# Mutational analysis of an antibody Fv designed against a Dyadobacter toxin

The target is a type II toxin-antitoxin system RelE/ParE family toxin from Dyadobacter.

Target sequence: MAAYRLKFTPEAILDISEASEYYESEKPGLGRRFKALVKGKLILIKESPLIYEVKYGDVRFAMVDFFPYSIHFTVNSPAHIIQVHAVLCQYRNPSKFWKGFDS

Starting Fv, numbered sequentially along each chain: VH: QVQLVQSGAEVKKPGASVKVSCKASGYSIEQGDINWVRQAPGQGLEWMGWIEPVPGTTNYAQKVQGRVTMTADTSTSTAYMDLRSLRSDDTAVYYCARDDFKTGILAMDVWGQGTTVTVSS VL: DIVMTQTPLSLSVTPGQPASISCKSSQSLVLSFGINKLYWYLQKPGQPPQLLIYKASNRFSGVPDRFSGSGSGTDFTLKISRVEAEDVGIYYCMQALNGRYTFGQGTKVEIK

Modelled complex:
């Protein structure tokens, strides 16, 4: 079985760093834990990318464990490339989530 | 429904140890930390520390550093606080309280019912 | 540790009248993303504390809208627009900066 290669858009790299910085500011070590869980999910995606459901267009979602974030990616099966496009908060505006929701 | 249920009241002599349990239900304790807060009779709230159940990282308040050990068992969804070398001024109600990464509150939103620990000679 | 100072420490209020509690921290509670790590708790007689306000101004689920939080940096205020009998108890502010927590001394609210 040919191995897939992960590629990241600049936007996805920024998404991970911003979320990690937010969580680290909340609690020392939490940003590091967030990144570790993202990495763990990316390893699973790389092993079996097609088990994740297509949600819109050709984009698939995988949920980061324990955090309200998802990894958005596409699979180019002929080229064996997984393109990571974004790592997004489940809420539409992550800064609103970080500051809190007023009921 | 998220719930934290603590073990029953304890009476101890000075120099002994006490271990209070806190069982979580309605969520995964891996989603956040378990805090311990105590309240001596007629006094305010005092944070003692927290444990991150995985990987077991702890952060203790300075006042109890060296006398407290916090642990968690994810298989039973239970956190523990072990306080050693008890003194009469450790007499208090001990609370566990969670914070949860998914809610975005990231502070103690759900509290246990409290466990009364009395230290008397 | 960050010191949290509440004023007043005791408050006697006629039912239906407003109440205001001040909380001051020894250092700024603002995170780099503009988030104030300030929380308000109510402890009713014989009960564990319950969360009222998180991150300075957000009401926790189920908290009546007569409760409001405001402030930023080092100065914070909890307001109760019309005090009811069920609001009796001790109110605590708490800072949560850097994963370490410190409570204020508490403000006892009574009905007169």
């Amino acid at each position: 079985m040919a191995a897939y290669r992960l590629k990241f858009t600049p936007e996805a790299i920024l998404d991970i760093s911003e979320a990690s910085e937010y969580y680290e500011s909340e609690k020392p070590g939490l940003g590091r834990r967030f990144k570790a869980l993202v990495k763990g999910k990316l390893i699973l995606i790389k092993e079996s990318p097609l088990i994740y459901e297509v949600k819109y267009g050709d984009v698939r979602f995988a949920m980061v464990d324990f955090f309200p974030y998802s990894i958005h990616f596409t699979v180019n099966s002929p080229a064996h490339i997984i393109q990571v496009h974004a790592v997004l908060c489940q809420y539409r505006n992550p800064s609103k989530f970080w500051k809190g929701f007023d009921s | 429904q998220v719930q934290l249920v603590q073990s029953g009241a304890e009476v101890k002599k000075p120099g002994a140890s006490v271990k209070v349990s806190c069982k979580a239900s309605g969520y995964s304790i891996e989603q956040g930390d378990i805090n311990w807060v105590r309240q001596a009779p007629g006094q305010g709230l005092e944070w003692m520390g927290w444990i991150e159940p995985v990987p077991g990282t702890t952060n203790y308040a300075q006042k109890v550093q060296g006398r407290v050990t916090m642990t968690a068992d994810t298989s039973t969804s239970t956190a523990y606080m072990d306080l050693r070398s008890l003194r009469s001024d450790d007499t208090a109600v001990y609370y566990c309280a969670r914070d949860d990464f998914k809610t975005g509150i990231l502070a103690m939103d759900v509290w246990g019912q409290g466990t009364t620990v009395t230290v008397s000679s | 540790d960050i010191v949290m100072t509440q004023t007043p420490l005791s408050l006697s209020v006629t039912p239906g009248q407003p109440a205001s509690i001040s909380c001051k921290s020894s250092q700024s509670l603002v995170l780099s993303f503009g988030i104030n790590k300030l929380y308000w708790y109510l402890q009713k007689p014989g009960q564990p504390p319950q969360l009222l306000i998180y991150k300075a101004s957000n009401r926790f689920s189920g908290v009546p809208d007569r409760f409001s939080g405001s402030g930023s940096g080092t100065d914070f205020t909890l307001k109760i627009s019309r005090v009811e009998a069920e609001d009796v108890g001790i109110y605590y502010c708490m800072q949560a900066l850097n994963g370490r927590y410190t409570f204020g001394q508490g403000t006892k609210v009574e009905i007169k």

All structures and binding effects below are computed predictions that would have to be checked by experiment.

## 1. VL Lys55Trp

VL Lys55Trp, in CDR-L2, is expected to hurt binding severely. In the starting design, which is the first baseline, the lysine forms a salt bridge with target Glu26, hydrogen-bonds to target Tyr22 and the Trp98 backbone, and rests against target Lys99. The mutant cannot be placed reliably on the target. A bulky, neutral indole probably cannot replace the charged amine in this polar network.

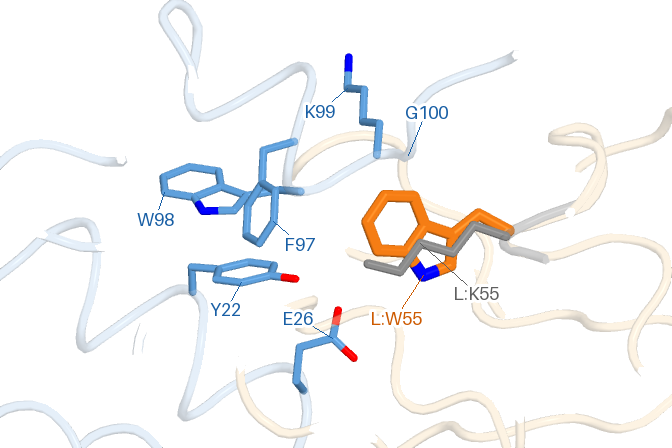
VL Lys55Trp overlaid on the baseline pose, with the old side chain gray, the new one orange, and target Tyr22, Glu26 and Phe97 to Gly100 blue. Throughout, dashed lines are the polar contacts of just the one model drawn; a bond that most other predictions lack is treated as absent in the text.

## 2. VL Gly99Leu

In CDR-L3, VL Gly99Leu gives a large predicted loss. The glycine only grazes target Glu26, Lys27 and Pro28, and no dependable binding mode emerges with leucine. There may be too little room here for a branched side chain.

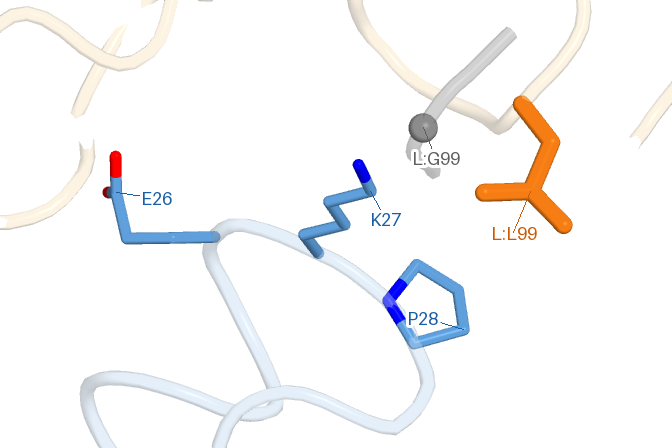
VL Gly99Leu beside target Glu26, Lys27 and Pro28.

## 3. VL Leu31Tyr

The CDR-L1 mutation VL Leu31Tyr is expected to hurt. Leucine lies against target Ser25 and Glu26 at the end of a helix. The mutant's placement is uncertain, so crowding by the larger aromatic ring is only a plausible explanation.

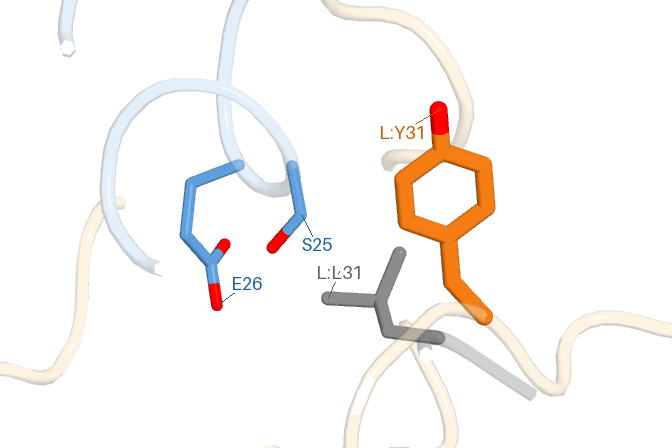
VL Leu31Tyr with target Ser25 and Glu26.

## 4. VH Asp33Leu

VH Asp33Leu, in CDR-H1, produces a large predicted loss. The aspartate pairs with target Lys27, whereas the mutant yields no trustworthy complex. Leucine both removes the charge and adds hydrophobic bulk near the lysine's amine, and this mutant alone cannot distinguish those effects.

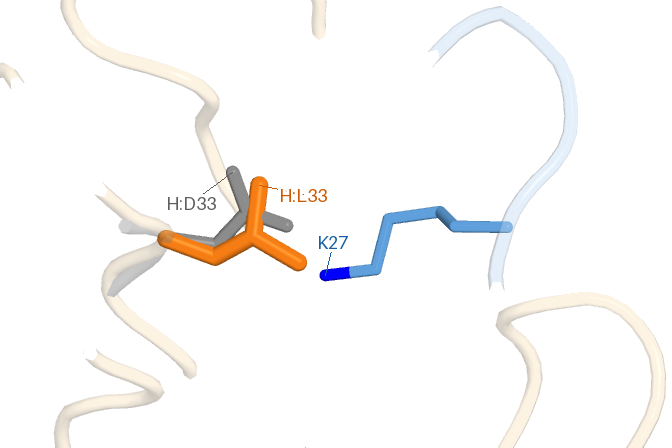
VH Asp33Leu superimposed on the baseline pose, near target Lys27.

## 5. VH Asp33Ser + VH Gly104Pro

VH Asp33Ser + VH Gly104Pro, in CDR-H1 and CDR-H3, is expected to help greatly and becomes the baseline. Serine gives up the salt bridge to target Lys27, which now pairs with VH Glu52. Where glycine only skimmed target Tyr22, Phe97 and Trp98, proline sits against target Phe97, Gly100 and Ser103. The VL Tyr54 hydrogen bond moves from the backbone of target Phe101 to that of Gly100.

Proline may add nonpolar contact while stiffening the loop, although the gain cannot be assigned to either mutation alone. The charge at VH position 33 is dispensable in this setting, which suggests that leucine's bulk or hydrophobicity contributed to the earlier loss.

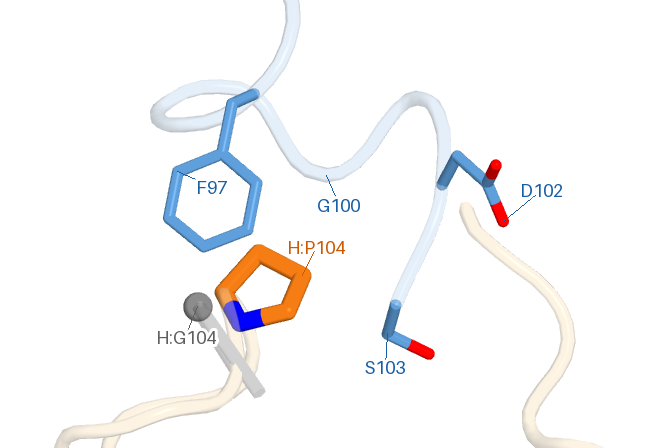
VH Gly104Pro with target Phe97, Gly100, Asp102 and Ser103.

## 6. VH Pro104His

A large predicted loss follows from VH Pro104His in CDR-H3. Histidine leaves the proline's site on target Phe97, Gly100 and Ser103, instead hydrogen-bonding to target Tyr23 and contacting Pro68 and Tyr91. VL Tyr54 and VL Lys55 also lose their hydrogen bonds to the target backbone. The new contacts apparently cannot offset a looser hold on the target's C-terminal segment.

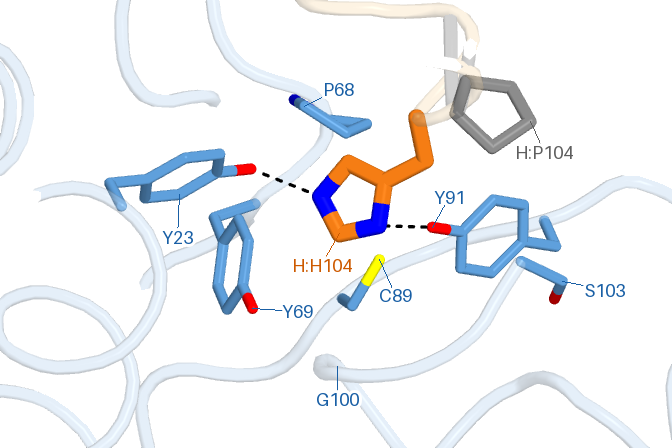
VH Pro104His with target Tyr23, Pro68, Tyr91, Gly100 and Ser103.

## 7. VH Trp50Val + VL Lys55Ile

VH Trp50Val + VL Lys55Ile, in CDR-H2 and CDR-L2, is expected to hurt substantially. In the baseline, the tryptophan flanks target Lys27 and the lysine bonds to target Tyr22, Glu26 and the Trp98 backbone. The mutant has no reliable bound arrangement. Valine offers less surface and isoleucine has no polar side-chain group, so either could be responsible.

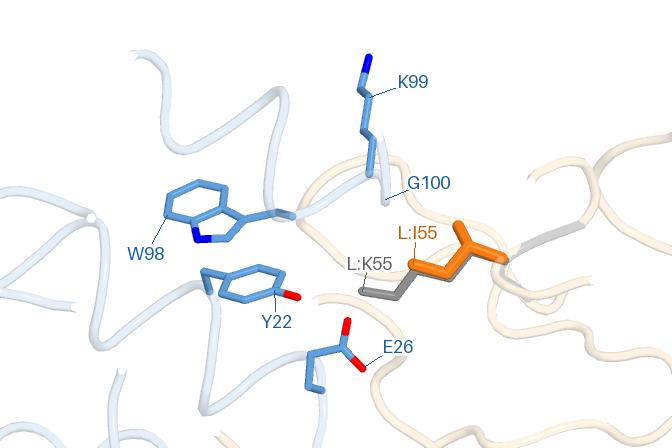
VL Lys55Ile overlaid on the baseline pose, with target Tyr22, Glu26 and Trp98 to Gly100.

## 8. VL Asn58His

VL Asn58His, in CDR-L2, is a predicted loss. Like asparagine, histidine hydrogen-bonds to the target Lys99 backbone and touches Gly100, and it also reaches target Phe101. VH Ser33 gains a hydrogen bond to target Lys27, and VL Tyr54 switches backbone partners. These contacts do not explain the loss.

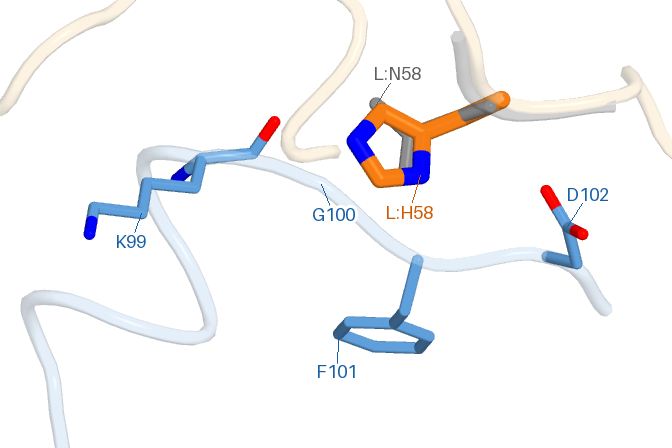
VL Asn58His beside target Lys99, Gly100, Phe101 and Asp102.

## 9. VH Gln31Leu

For VH Gln31Leu in CDR-H1, the predicted loss is large. Both side chains lie against target Phe66, but VH Phe101 parts from target Phe67, VH Pro104 parts from target Gly100, and VL Tyr54 loses its hydrogen bond to that glycine. The Fv may shift as a whole, since the local contact does not account for the result.

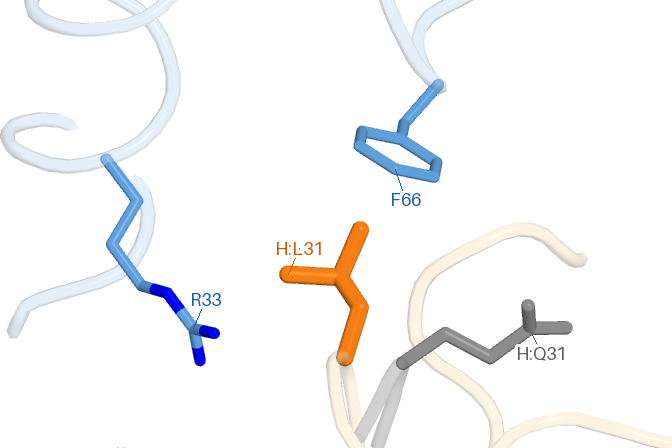
VH Gln31Leu near target Arg33 and Phe66, with the baseline Fv overlaid on the mutant pose.

## 10. VH Phe101Trp + VL Ile35Leu

VH Phe101Trp + VL Ile35Leu, in CDR-H3 and CDR-L1, is expected to hurt. Tryptophan keeps the contacts with target Leu30 and Phe67 and extends to Arg33, which loses its bonds to VH Glu30 and VH Glu52. Isoleucine had covered target Tyr22, Trp98 and Lys99, whereas leucine merely brushes Tyr22. The larger ring may disturb the arginine, or the altered branching may fit less well; the pair does not separate these causes.

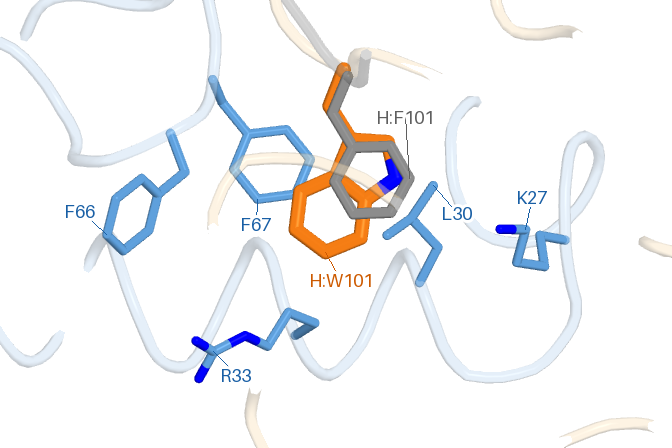
VH Phe101Trp with target Lys27, Leu30, Arg33, Phe66 and Phe67.

## 11. VH Gly32Ala

VH Gly32Ala, in CDR-H1, brings a predicted loss. Neither residue contacts the target consistently, yet target Lys27 loses its interactions with VH Trp50 and VH Glu52 while gaining a hydrogen bond to VH Ser33. The added methyl group may act indirectly by reshaping the loop.

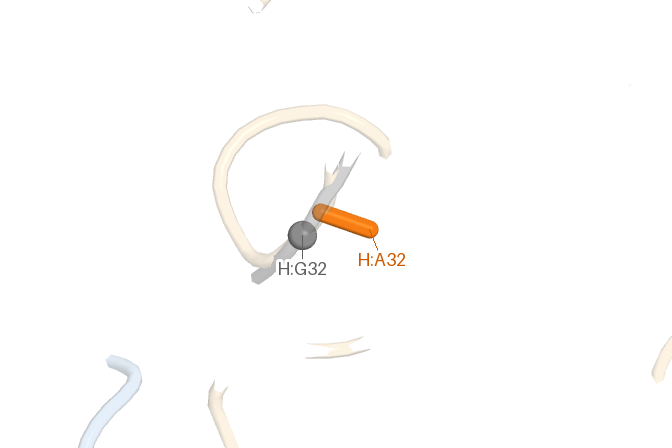
VH Gly32Ala, with no target residue near enough to show.

## 12. VL Tyr54Arg + VL Asn98Tyr

VL Tyr54Arg + VL Asn98Tyr, in the framework and CDR-L3, is expected to hurt severely. In the baseline, VL Tyr54 rests on target Gly100 and hydrogen-bonds to its backbone, while VL Asn98 touches target Pro28. The mutant's binding mode is unresolved, leaving both the new charge and the added bulk as possible causes.

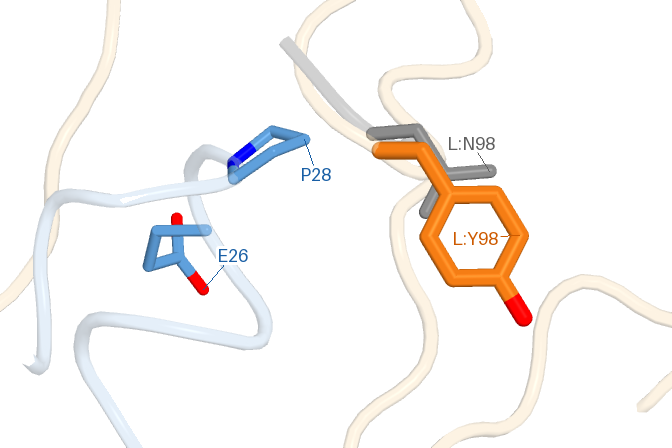
VL Asn98Tyr beside target Glu26 and Pro28.

## 13. VH Glu52Phe

VH Glu52Phe, in CDR-H2, is a predicted gain and is carried forward. The glutamate's salt bridges to target Lys27 and Arg33 give way to a ring lying across target Lys27, Gly29 and Leu30. Both basic residues find other partners: Lys27 hydrogen-bonds to VH Ser33, and Arg33 trades a backbone hydrogen bond with VH Glu30 for a salt bridge and packs against VH Val54. The benefit plausibly comes from burying nonpolar surface while keeping those charges satisfied.

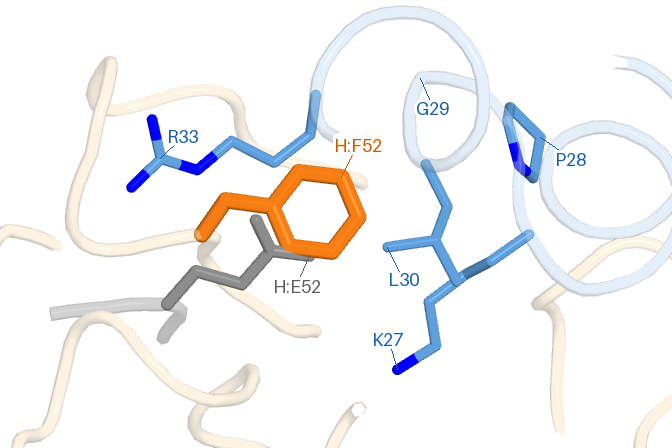
VH Glu52Phe with target Lys27 to Leu30 and Arg33.

## 14. VH Trp50Asp

In CDR-H2, VH Trp50Asp is expected to hurt. A salt bridge to target Lys27 replaces the indole's packing against it, while VH Lys102 and VH Leu106 lose contact with target Phe67 and Tyr22, respectively. With VH Asp99 already available as a counter-charge, the target lysine may benefit more from a broad ring than from another acid.

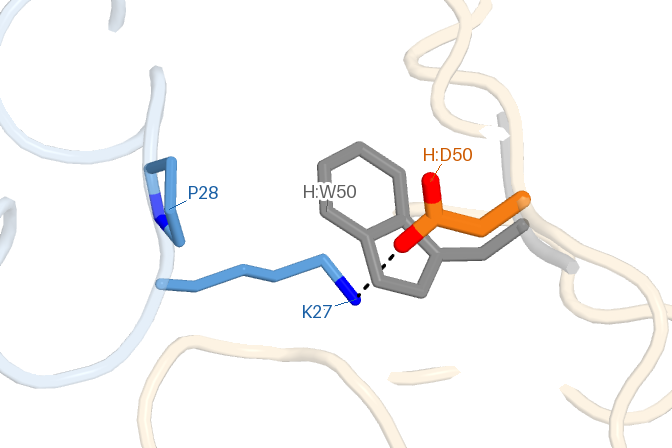
VH Trp50Asp beside target Lys27 and Pro28.

## 15. VL Leu31Asn

VL Leu31Asn, in CDR-L1, is expected to help and joins the baseline. Leucine pressed against target Glu26, whereas asparagine only lightly touches Ser25 and Glu26. New contacts form between VH Trp50 and target Pro28, and between VL Phe33 and target Ser25. Together with the tyrosine result, this suggests that a compact polar residue lets its neighbors settle closer.

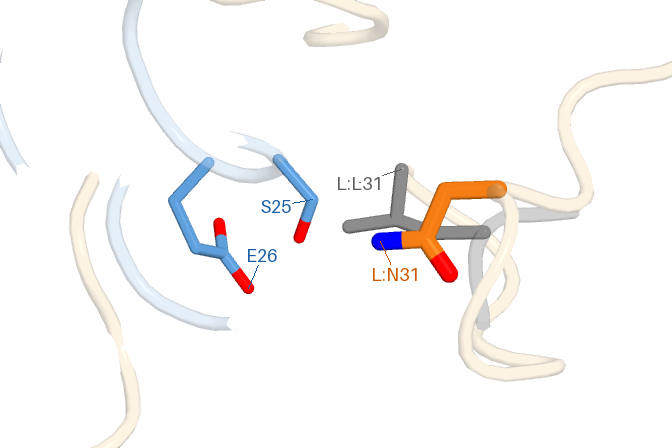
VL Leu31Asn with target Ser25 and Glu26.

## 16. VH Glu30Gly + VH Phe52Asp

VH Glu30Gly + VH Phe52Asp, in CDR-H1 and CDR-H2, gives a predicted loss. Glycine makes a backbone hydrogen bond to target Arg33 but lacks the glutamate's salt bridge and its contact with target Phe66. Aspartate takes over the Arg33 salt bridge, without the ring's coverage of target Lys27, Gly29 and Leu30. VH Gln31 also leaves target Phe66, and VH Lys102 leaves target Phe67. Reduced packing is a likely cause, though neither mutation is isolated.

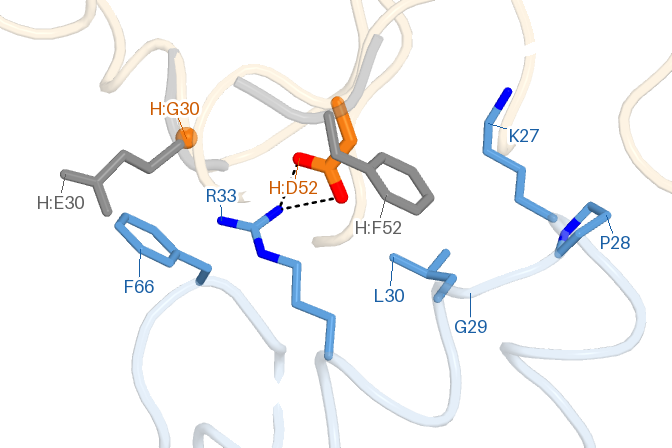
VH Glu30Gly + VH Phe52Asp with target Lys27 to Leu30, Arg33 and Phe66.

## 17. VL Tyr54Gly

The framework mutation VL Tyr54Gly is predicted to be roughly neutral and is not retained. In this baseline, tyrosine lies on target Gly100 and hydrogen-bonds to the target Phe101 backbone. Glycine makes no lasting contact, and VH Leu106 loses touch with target Tyr22. The tyrosine's interactions therefore appear to contribute little on balance.

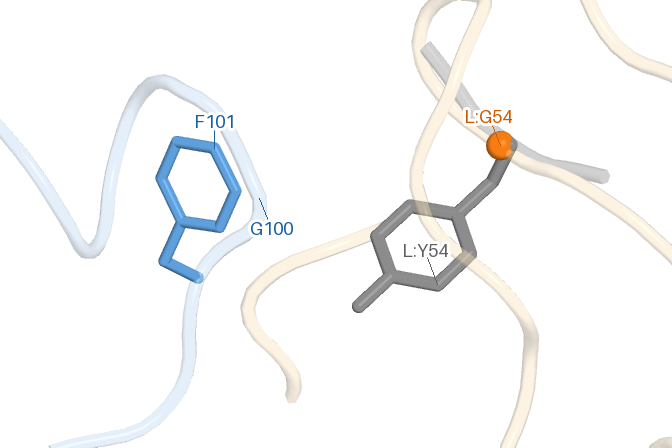
VL Tyr54Gly beside target Gly100 and Phe101.

## Final design and target preferences

The best design is mutant 15, which carries VH Asp33Ser + VH Glu52Phe + VH Gly104Pro + VL Leu31Asn. It shows a large predicted gain over the start, and its interface is modelled with confidence.

Final Fv: VH: QVQLVQSGAEVKKPGASVKVSCKASGYSIEQGSINWVRQAPGQGLEWMGWIFPVPGTTNYAQKVQGRVTMTADTSTSTAYMDLRSLRSDDTAVYYCARDDFKTPILAMDVWGQGTTVTVSS VL: DIVMTQTPLSLSVTPGQPASISCKSSQSLVNSFGINKLYWYLQKPGQPPQLLIYKASNRFSGVPDRFSGSGSGTDFTLKISRVEAEDVGIYYCMQALNGRYTFGQGTKVEIK

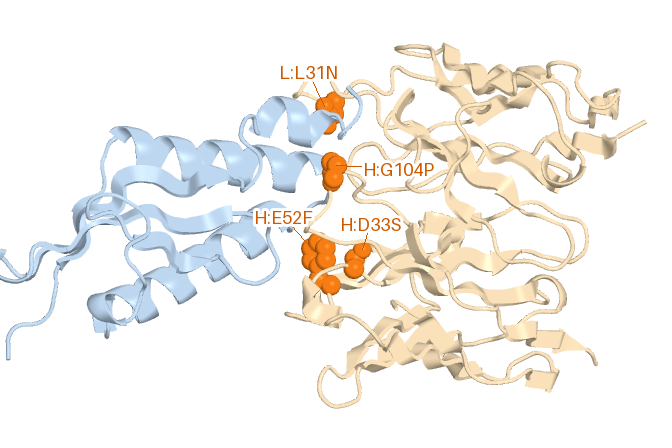
The final complex, with the target pale blue, the Fv pale orange and the mutated side chains as orange spheres.

The predictions favor a polar anchor at target Glu26, supplied by VL Lys37 and VL Lys55, with the latter also bonding to target Tyr22 and the Trp98 backbone. Along target Lys27 to Leu30, they favor aromatic side chains at VH positions 50 and 52, while VH Asp99 and VH Glu30 pair with target Lys27 and Arg33. The preferred design keeps VH Phe101 on target Leu30 and Phe67, and VH Gln31 on target Phe66. It holds the target's C-terminal segment with VH Pro104, VL Ile35 and VL Asn58, whereas the VL Tyr54 side chain appears optional.

Elsewhere, small residues are favored: glycine at VH 32 and VL 99, asparagine at VL 31, and serine at VH 33, at least alongside VH Pro104. The predictions argue against adding bulk at these sites, replacing VL Lys55 with a hydrophobic residue, or trading aromatic packing around target Lys27 for another salt bridge.